Coenzyme PQQ synthesis protein D (PqqD) from Methanobacterium is the target, and the sequence used may be one domain of it. Its site combines an exposed strand edge with a helical surface of leucines and charged residues.

Target sequence: MNKIYDISSLVVADDVVSCNLDDEVAILNTQSGIYYGLDPIGAKIWNSLQKPCSISDLIELILEEYDVEEERFKTDLLDLVNDLKEKGLVKVNVSN

The binder is a nanobody, numbered sequentially along its chain.

Starting sequence: QVQLVESGGGLVQAGGSLRLSCAASGSTSKDYERGWYRQAPGKERELVAAIRPTGLTSYADSVKGRFTISRDNAKNTVYLQMNSLKPEDTAVYYCNFRDYDDDDDDGGATDYWGKGTPVTVSS

Co-folded model of the target and the binder:
Amino acid sequence: MNKIYDISSLVVADDVVSCNLDDEVAILNTQSGIYYGLDPIGAKIWNSLQKPCSISDLIELILEEYDVEEERFKTDLLDLVNDLKEKGLVKVNVSN
Amino acid sequence: QVQLVESGGGLVQAGGSLRLSCAASGSTSKDYERGWYRQAPGKERELVAAIRPTGLTSYADSVKGRFTISRDNAKNTVYLQMNSLKPEDTAVYYCNFRDYDDDDDDGGATDYWGKGTPVTVSS
Repeated sequence: MNKIYDISSLVVADDVVSCNLDDEVAILNTQSGIYYGLDPIGAKIWNSLQKPCSISDLIELILEEYDVEEERFKTDLLDLVNDLKEKGLVKVNVSN
Repeated sequence: QVQLVESGGGLVQAGGSLRLSCAASGSTSKDYERGWYRQAPGKERELVAAIRPTGLTSYADSVKGRFTISRDNAKNTVYLQMNSLKPEDTAVYYCNFRDYDDDDDDGGATDYWGKGTPVTVSS
């Protein structure tokens, strides 16, 4: 298992615009011209990523609001981050 | 293997709404990307909307704000809600399940397609 994401900072990519639609978020990748959507939990994660944020910070944030099992959520979070990175919506900064 | 059956197509006036459904059977326990594509006569098949296992949705620019993709995992079904329909939306709509985790060394994806459901939007 690659653990690099546990210590990395994540932040919204430069060429992405977004807006909140109630408790969801709509995202445009200006490079690809594709629109994306995230549900309320995904939107909360997205909004937190307007500033550099670690996986641990995101886990702590969600566990404060939702009654979910931490290991299951960590797995789901990593899957979502990988999707966002694959679509060019989030970038990863490795801490020194 | 996955078998896909679309329903919900038909004839509708411009400004109207339709809801397409795609029921899946077979090996449906995998984490598929699920989506809708469409093909108008004489044109190439194009993406309309997709939803990844994580819940991330994506939409073509031409349908954003009018169409909504959703899923019901308990029923192995994916839906496309089409509102504010335009004559330009006239096409055959295809359901697609895509398996990116197919065990190929080259990382290729396996696509499963339905037979399509025609949608005609009259002016």

Every structure here, and every gain, loss or lack of change, is computed rather than measured.

The nanobody's CDR2 makes most of the contact. Its Thr57 and Tyr59 form backbone hydrogen bonds with target Gly37 and Tyr35, its Leu56 lies between strand and helix, and its Arg52 and Thr54 converge on target Asp83. Each candidate carries substitutions in the nanobody and is compared with the parent sequence, the best design so far.

The first candidate is Gly55→Ser/Ser58→Pro/Tyr59→His. Gly55 grazes target Gly37, Ser58 rests on target Tyr36, and Tyr59 pairs with the target strand. Predicted affinity decreases sharply, and no reliable pose emerges. Proline may distort the paired backbone, though its effect is not isolated.

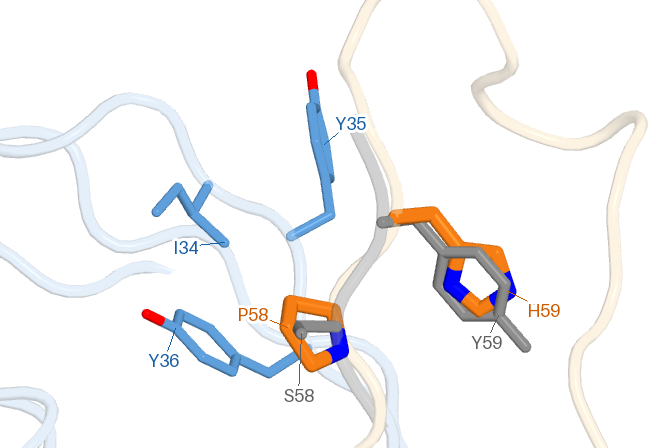
Tyr59→His and Ser58→Pro on the parent's pose by target Ile34, Tyr35 and Tyr36, with old side chains gray, new ones orange and target residues blue. Dashes in these pictures mark polar contacts in a single prediction; the text goes by what most predictions agree on, which may be fewer bonds.

Thr54→His/Thr57→Asp/Ser58→Phe replaces residues that touch the target's helix, Gly37 and Tyr36, respectively. It ranks far worse and cannot be placed with confidence. The rings may crowd the interface, and aspartate may be repelled by target Glu24.

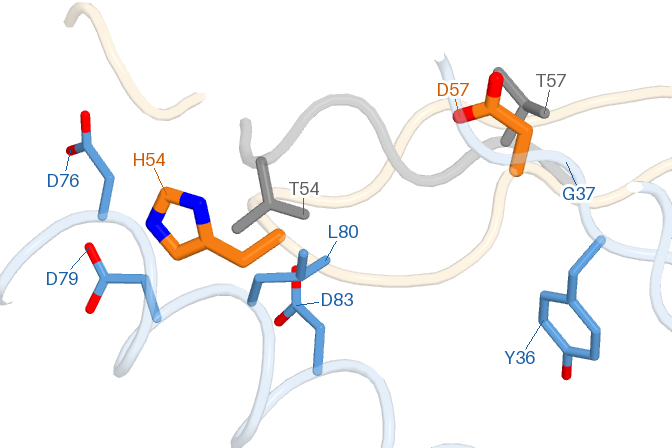
Thr54→His and Thr57→Asp on the parent's pose, near target Gly37, Asp79 and Asp83.

In Arg52→Asn/Thr57→Ser/Ser58→Val, two strand contacts change along with the arginine that forms salt bridges to target Asp83 and Glu86. The modelled interface deteriorates greatly, leaving the pose uncertain. Short, neutral asparagine cannot replace those bridges, which probably contributes.

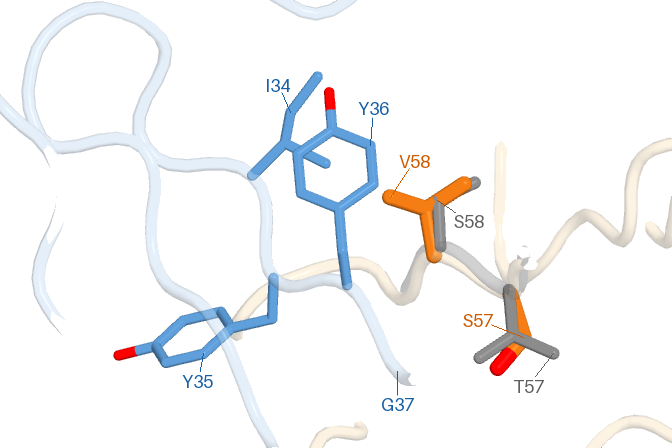
Thr57→Ser and Ser58→Val on the parent's pose, beside target Tyr36 and Gly37.

Arg52→Glu/Ser58→Asp/Tyr59→Phe alters the same arginine and the residues facing target Tyr36 and Tyr35. It is expected to reduce affinity strongly, and yields no dependable pose. Reversing the charge beside target Asp83 likely turns attraction into repulsion.

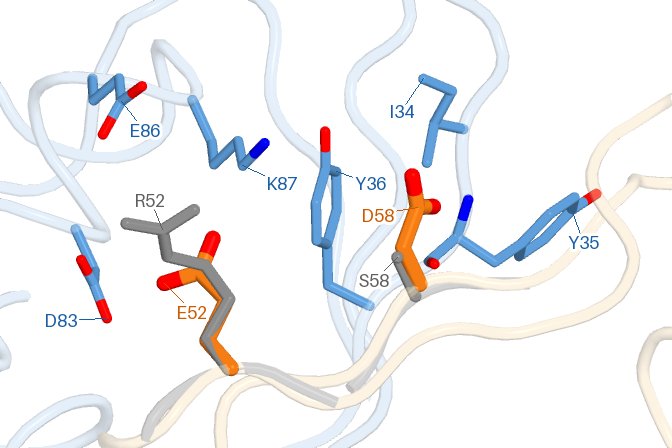
Arg52→Glu and Ser58→Asp on the parent's pose, with target Tyr36, Asp83 and Glu86.

Next comes Lys30→Arg/Thr54→Ser. Lys30, in CDR1, has no stable contact, while Thr54 lies against target Asp79, Leu80 and Asp83. Predicted affinity is essentially unchanged, so the parent sequence stays. Arg30 brushes target Thr75 and Asp79. Ser54 loses packing against target Asp83 but keeps the hydrogen bond to it, suggesting that threonine's methyl group is dispensable.

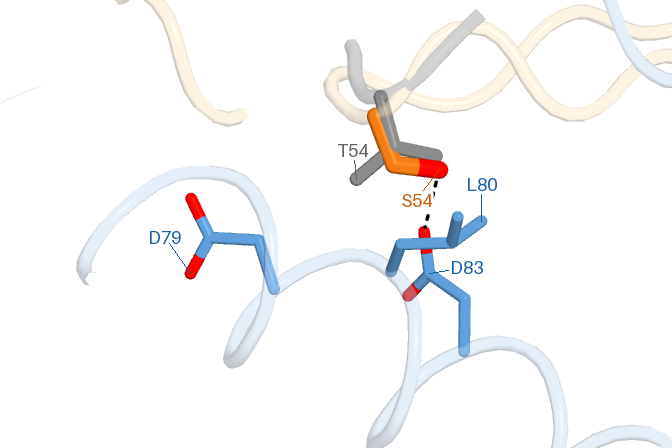
Thr54→Ser beside target Asp79, Leu80 and Asp83.

Lys30→Arg/Thr54→Ser/Thr57→Arg repeats that pair and also replaces the threonine bonded to target Gly37. It ranks better and becomes the parent sequence. Arg57 keeps the backbone bond, packs against target Gly37 and forms a salt bridge with target Glu24. Elsewhere, Tyr59 gains packing with target Tyr35, and Arg52 is no longer close to the like charge of target Lys87. Since the pair alone is neutral, Arg57 probably supplies the gain.

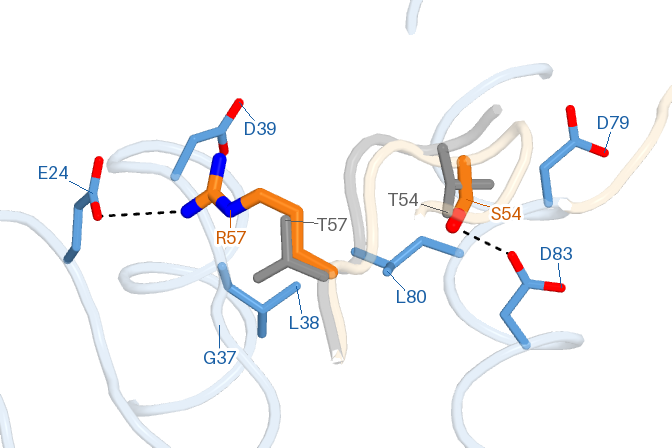
Thr57→Arg and Thr54→Ser with target Glu24, Gly37 and Asp83.

Arg52→Gln/Ser54→Arg changes both polar partners of target Asp83. Predicted affinity falls steeply, with no convincing pose. An arginine at 54 apparently cannot stand in for the salt bridge from 52 and the small hydroxyl it replaces.

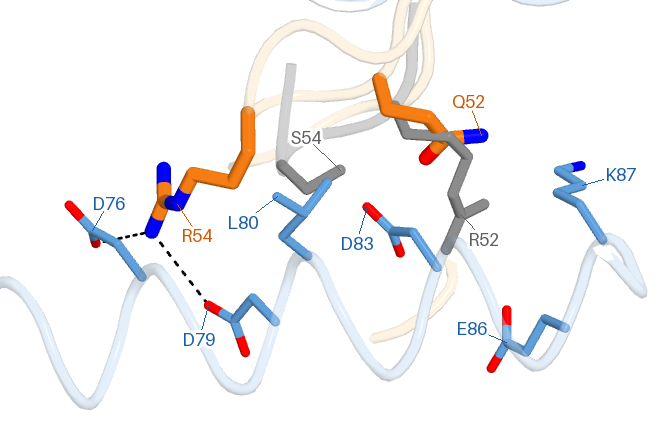
Ser54→Arg and Arg52→Gln near target Asp79, Asp83 and Glu86.

Glu33→Leu/Arg52→Gln/Tyr59→Pro involves a CDR1 residue without lasting contact, the bridge to target Asp83 and the pairing with target Tyr35. This candidate ranks far worse, and its placement is unresolved. Glutamine lacks the charge and proline lacks a backbone amide hydrogen, so two anchors may be weakened at once.

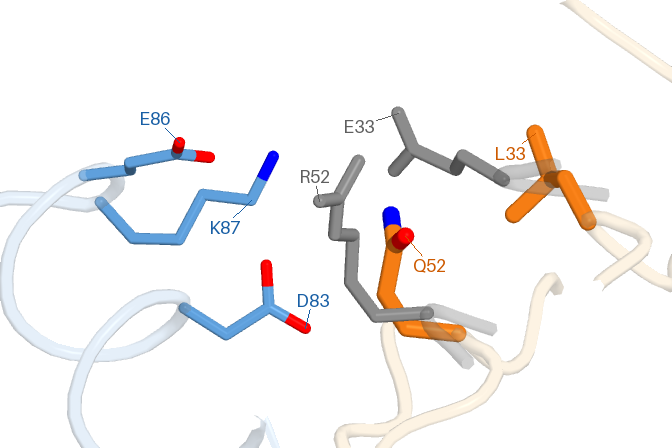
Arg52→Gln and Glu33→Leu with target Asp83, Glu86 and Lys87.

Arg57→Met/Gly107→Asp exchanges the partner of target Glu24 and a CDR3 glycine with no steady contact. The modelled interface improves, and both substitutions are carried forward. Met57 gives up the salt bridge but retains the backbone bond and packs against target Gly37 and Leu38, while Asp107 finds no partner. Nonpolar packing may suit this spot better than charge, although the two substitutions are not tested separately.

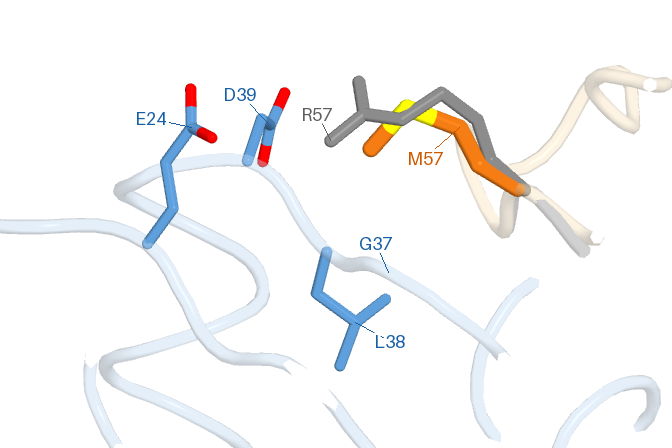
Arg57→Met among target Glu24, Gly37 and Leu38.

In Arg30→Ser/Leu56→Phe, the arginine has no persistent contact, whereas the leucine nestles among target Tyr36, Leu38, Asp83 and Leu84. Predicted affinity decreases greatly, and no pose is trustworthy. The pocket may be too tight for an aromatic ring.

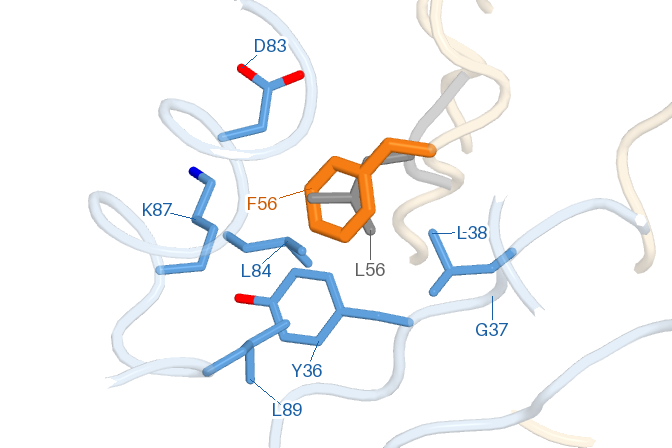
Leu56→Phe with target Tyr36, Leu38, Asp83 and Leu84.

Arg30→Lys/Ser54→Thr/Met57→Thr restores starting residues where Arg30 is free, Ser54 meets the target helix and Met57 covers target Gly37 and Leu38. It ranks worse. Thr54 regains packing with target Asp83, and Thr57 trades methionine's packing for another hydrogen bond to target Gly37. Because the exchange at 30 and 54 was neutral earlier, losing Met57 is the likely cause.

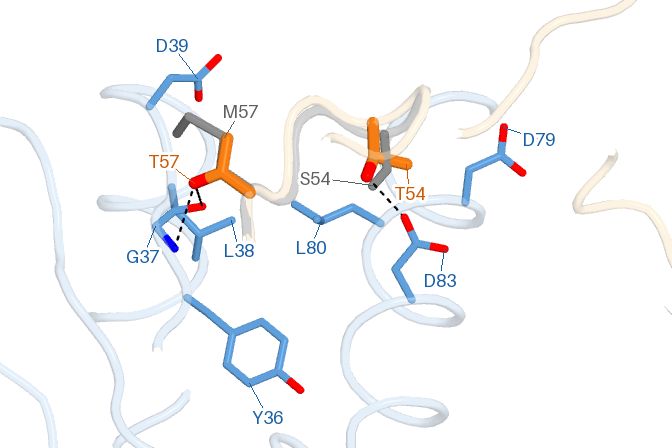
Met57→Thr and Ser54→Thr near target Gly37, Leu38 and Asp83.

Thr28→Ile/Tyr100→Asp/Gly108→Asp changes one CDR1 and two CDR3 residues, none in steady contact with the target. The combination is expected to enhance affinity and becomes the parent sequence. The new residues make no stable contacts either, so the interface does not explain the gain.

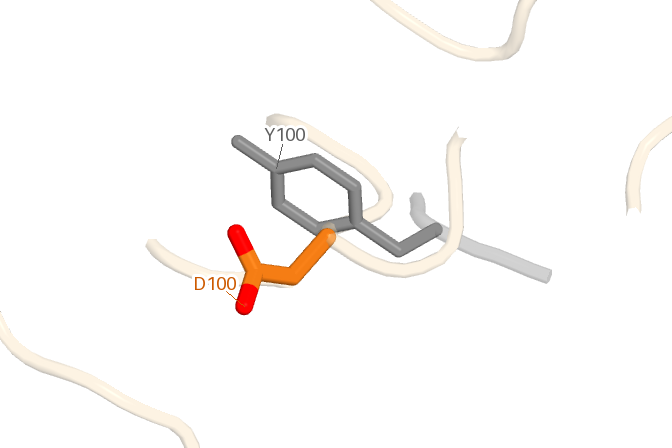
Tyr100→Asp, with no target residue near enough to draw.

Leu56→Gly/Met57→Leu/Ser58→Ile rewrites the stretch lying over target Tyr36, Gly37 and Leu38. The modelled interface deteriorates severely, with no settled pose. Glycine would leave the leucine's pocket empty, a plausible part of the loss.

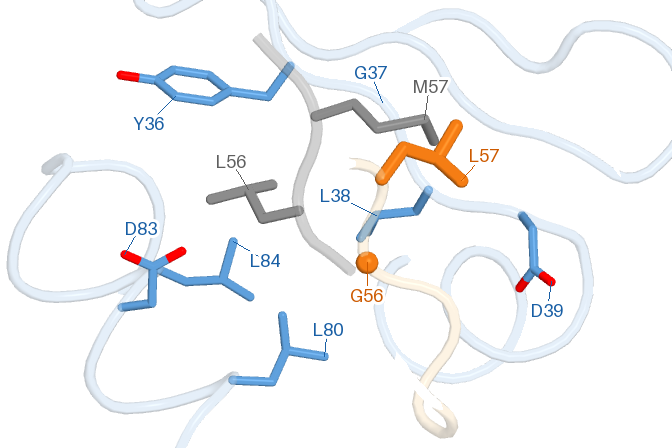
Leu56→Gly and Met57→Leu by target Tyr36, Leu38 and Leu84.

Ser54→Val/Ser58→Trp replaces the serines that bond to target Asp83 and rest on target Tyr36. It ranks far below the parent sequence and gives no credible pose. Valine cannot make that hydrogen bond, and tryptophan may be too bulky.

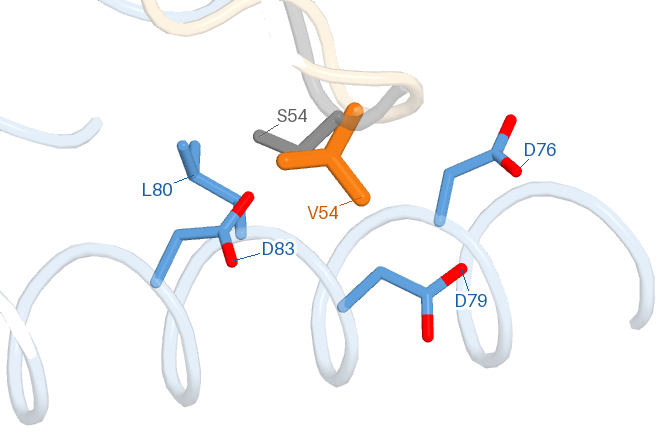
Ser54→Val on the parent's pose, beside target Asp79, Leu80 and Asp83.

Asp31→Arg/Ala109→Asp/Thr110→Tyr alters CDR1 and CDR3 positions that lack regular target contact. It ranks about the same and is not kept. Arg31 gains a salt bridge with target Asp79, while the others remain free. A peripheral ion pair may add little because water competes for both charges.

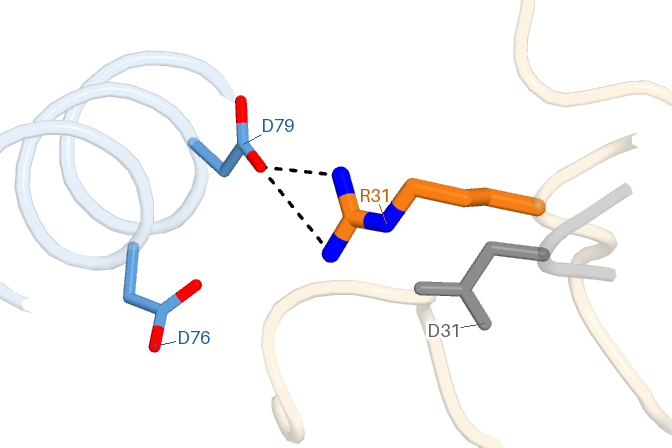
Asp31→Arg near target Asp76 and Asp79.

Arg52→Tyr/Gly55→Pro/Leu56→Met changes the bridge to target Asp83, the glycine skimming target Gly37 and the pocket leucine. Predicted affinity drops heavily, and the pose is undetermined. Lost charge, a constrained turn and altered packing could each contribute.

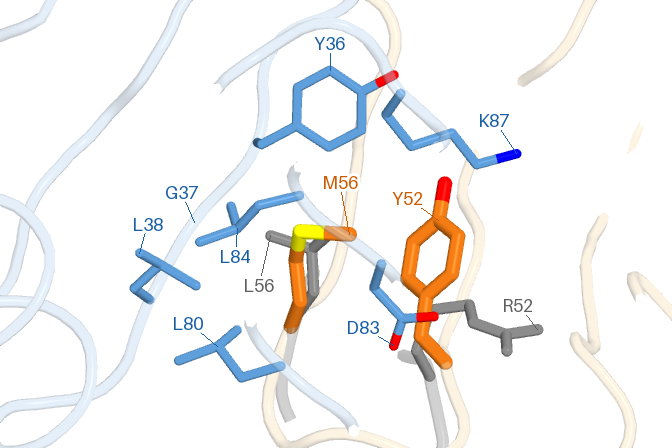
Leu56→Met and Arg52→Tyr with target Tyr36, Leu38 and Asp83.

The best design overall carries Thr28→Ile/Lys30→Arg/Thr54→Ser/Thr57→Met/Tyr100→Asp/Gly107→Asp/Gly108→Asp. It ranks far better than the start, and its interface is predicted with moderate confidence.

Final sequence: QVQLVESGGGLVQAGGSLRLSCAASGSISRDYERGWYRQAPGKERELVAAIRPSGLMSYADSVKGRFTISRDNAKNTVYLQMNSLKPEDTAVYYCNFRDDDDDDDDDDATDYWGKGTPVTVSS

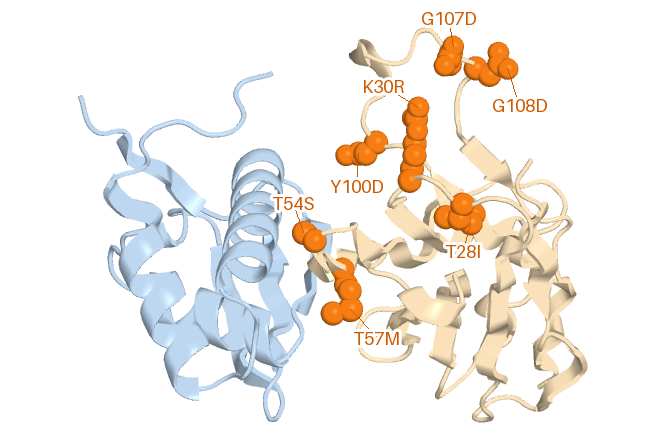
The final complex, with the target pale blue, the nanobody pale orange and side chains that differ from the start as orange spheres.

For this target, the predictions favor a CDR2 that pairs with the strand edge while holding the helix. On the helix side, that means arginine at binder position 52 and a small hydroxyl side chain at 54, both engaging target Asp83, with Leu56 filling the neighboring pocket. Along the strand, binder positions 57 and 59 keep their backbone bonds, Ser58 rests on target Tyr36, and framework Asp61 and Lys64 meet target Tyr35. Binder position 57 offers room for improvement: the predictions prefer long arginine or methionine to threonine, and the best design has methionine reaching target Leu38.

The predictions disfavor candidates that remove Arg52, replace Leu56 or Ser58, put bulky or nonpolar residues at 54, or bring proline into CDR2, though each of these was tested only alongside other substitutions. CDR1 and CDR3 appear more tolerant. Added CDR3 aspartates accompany two gains and one neutral result, without any direct contact to account for a benefit.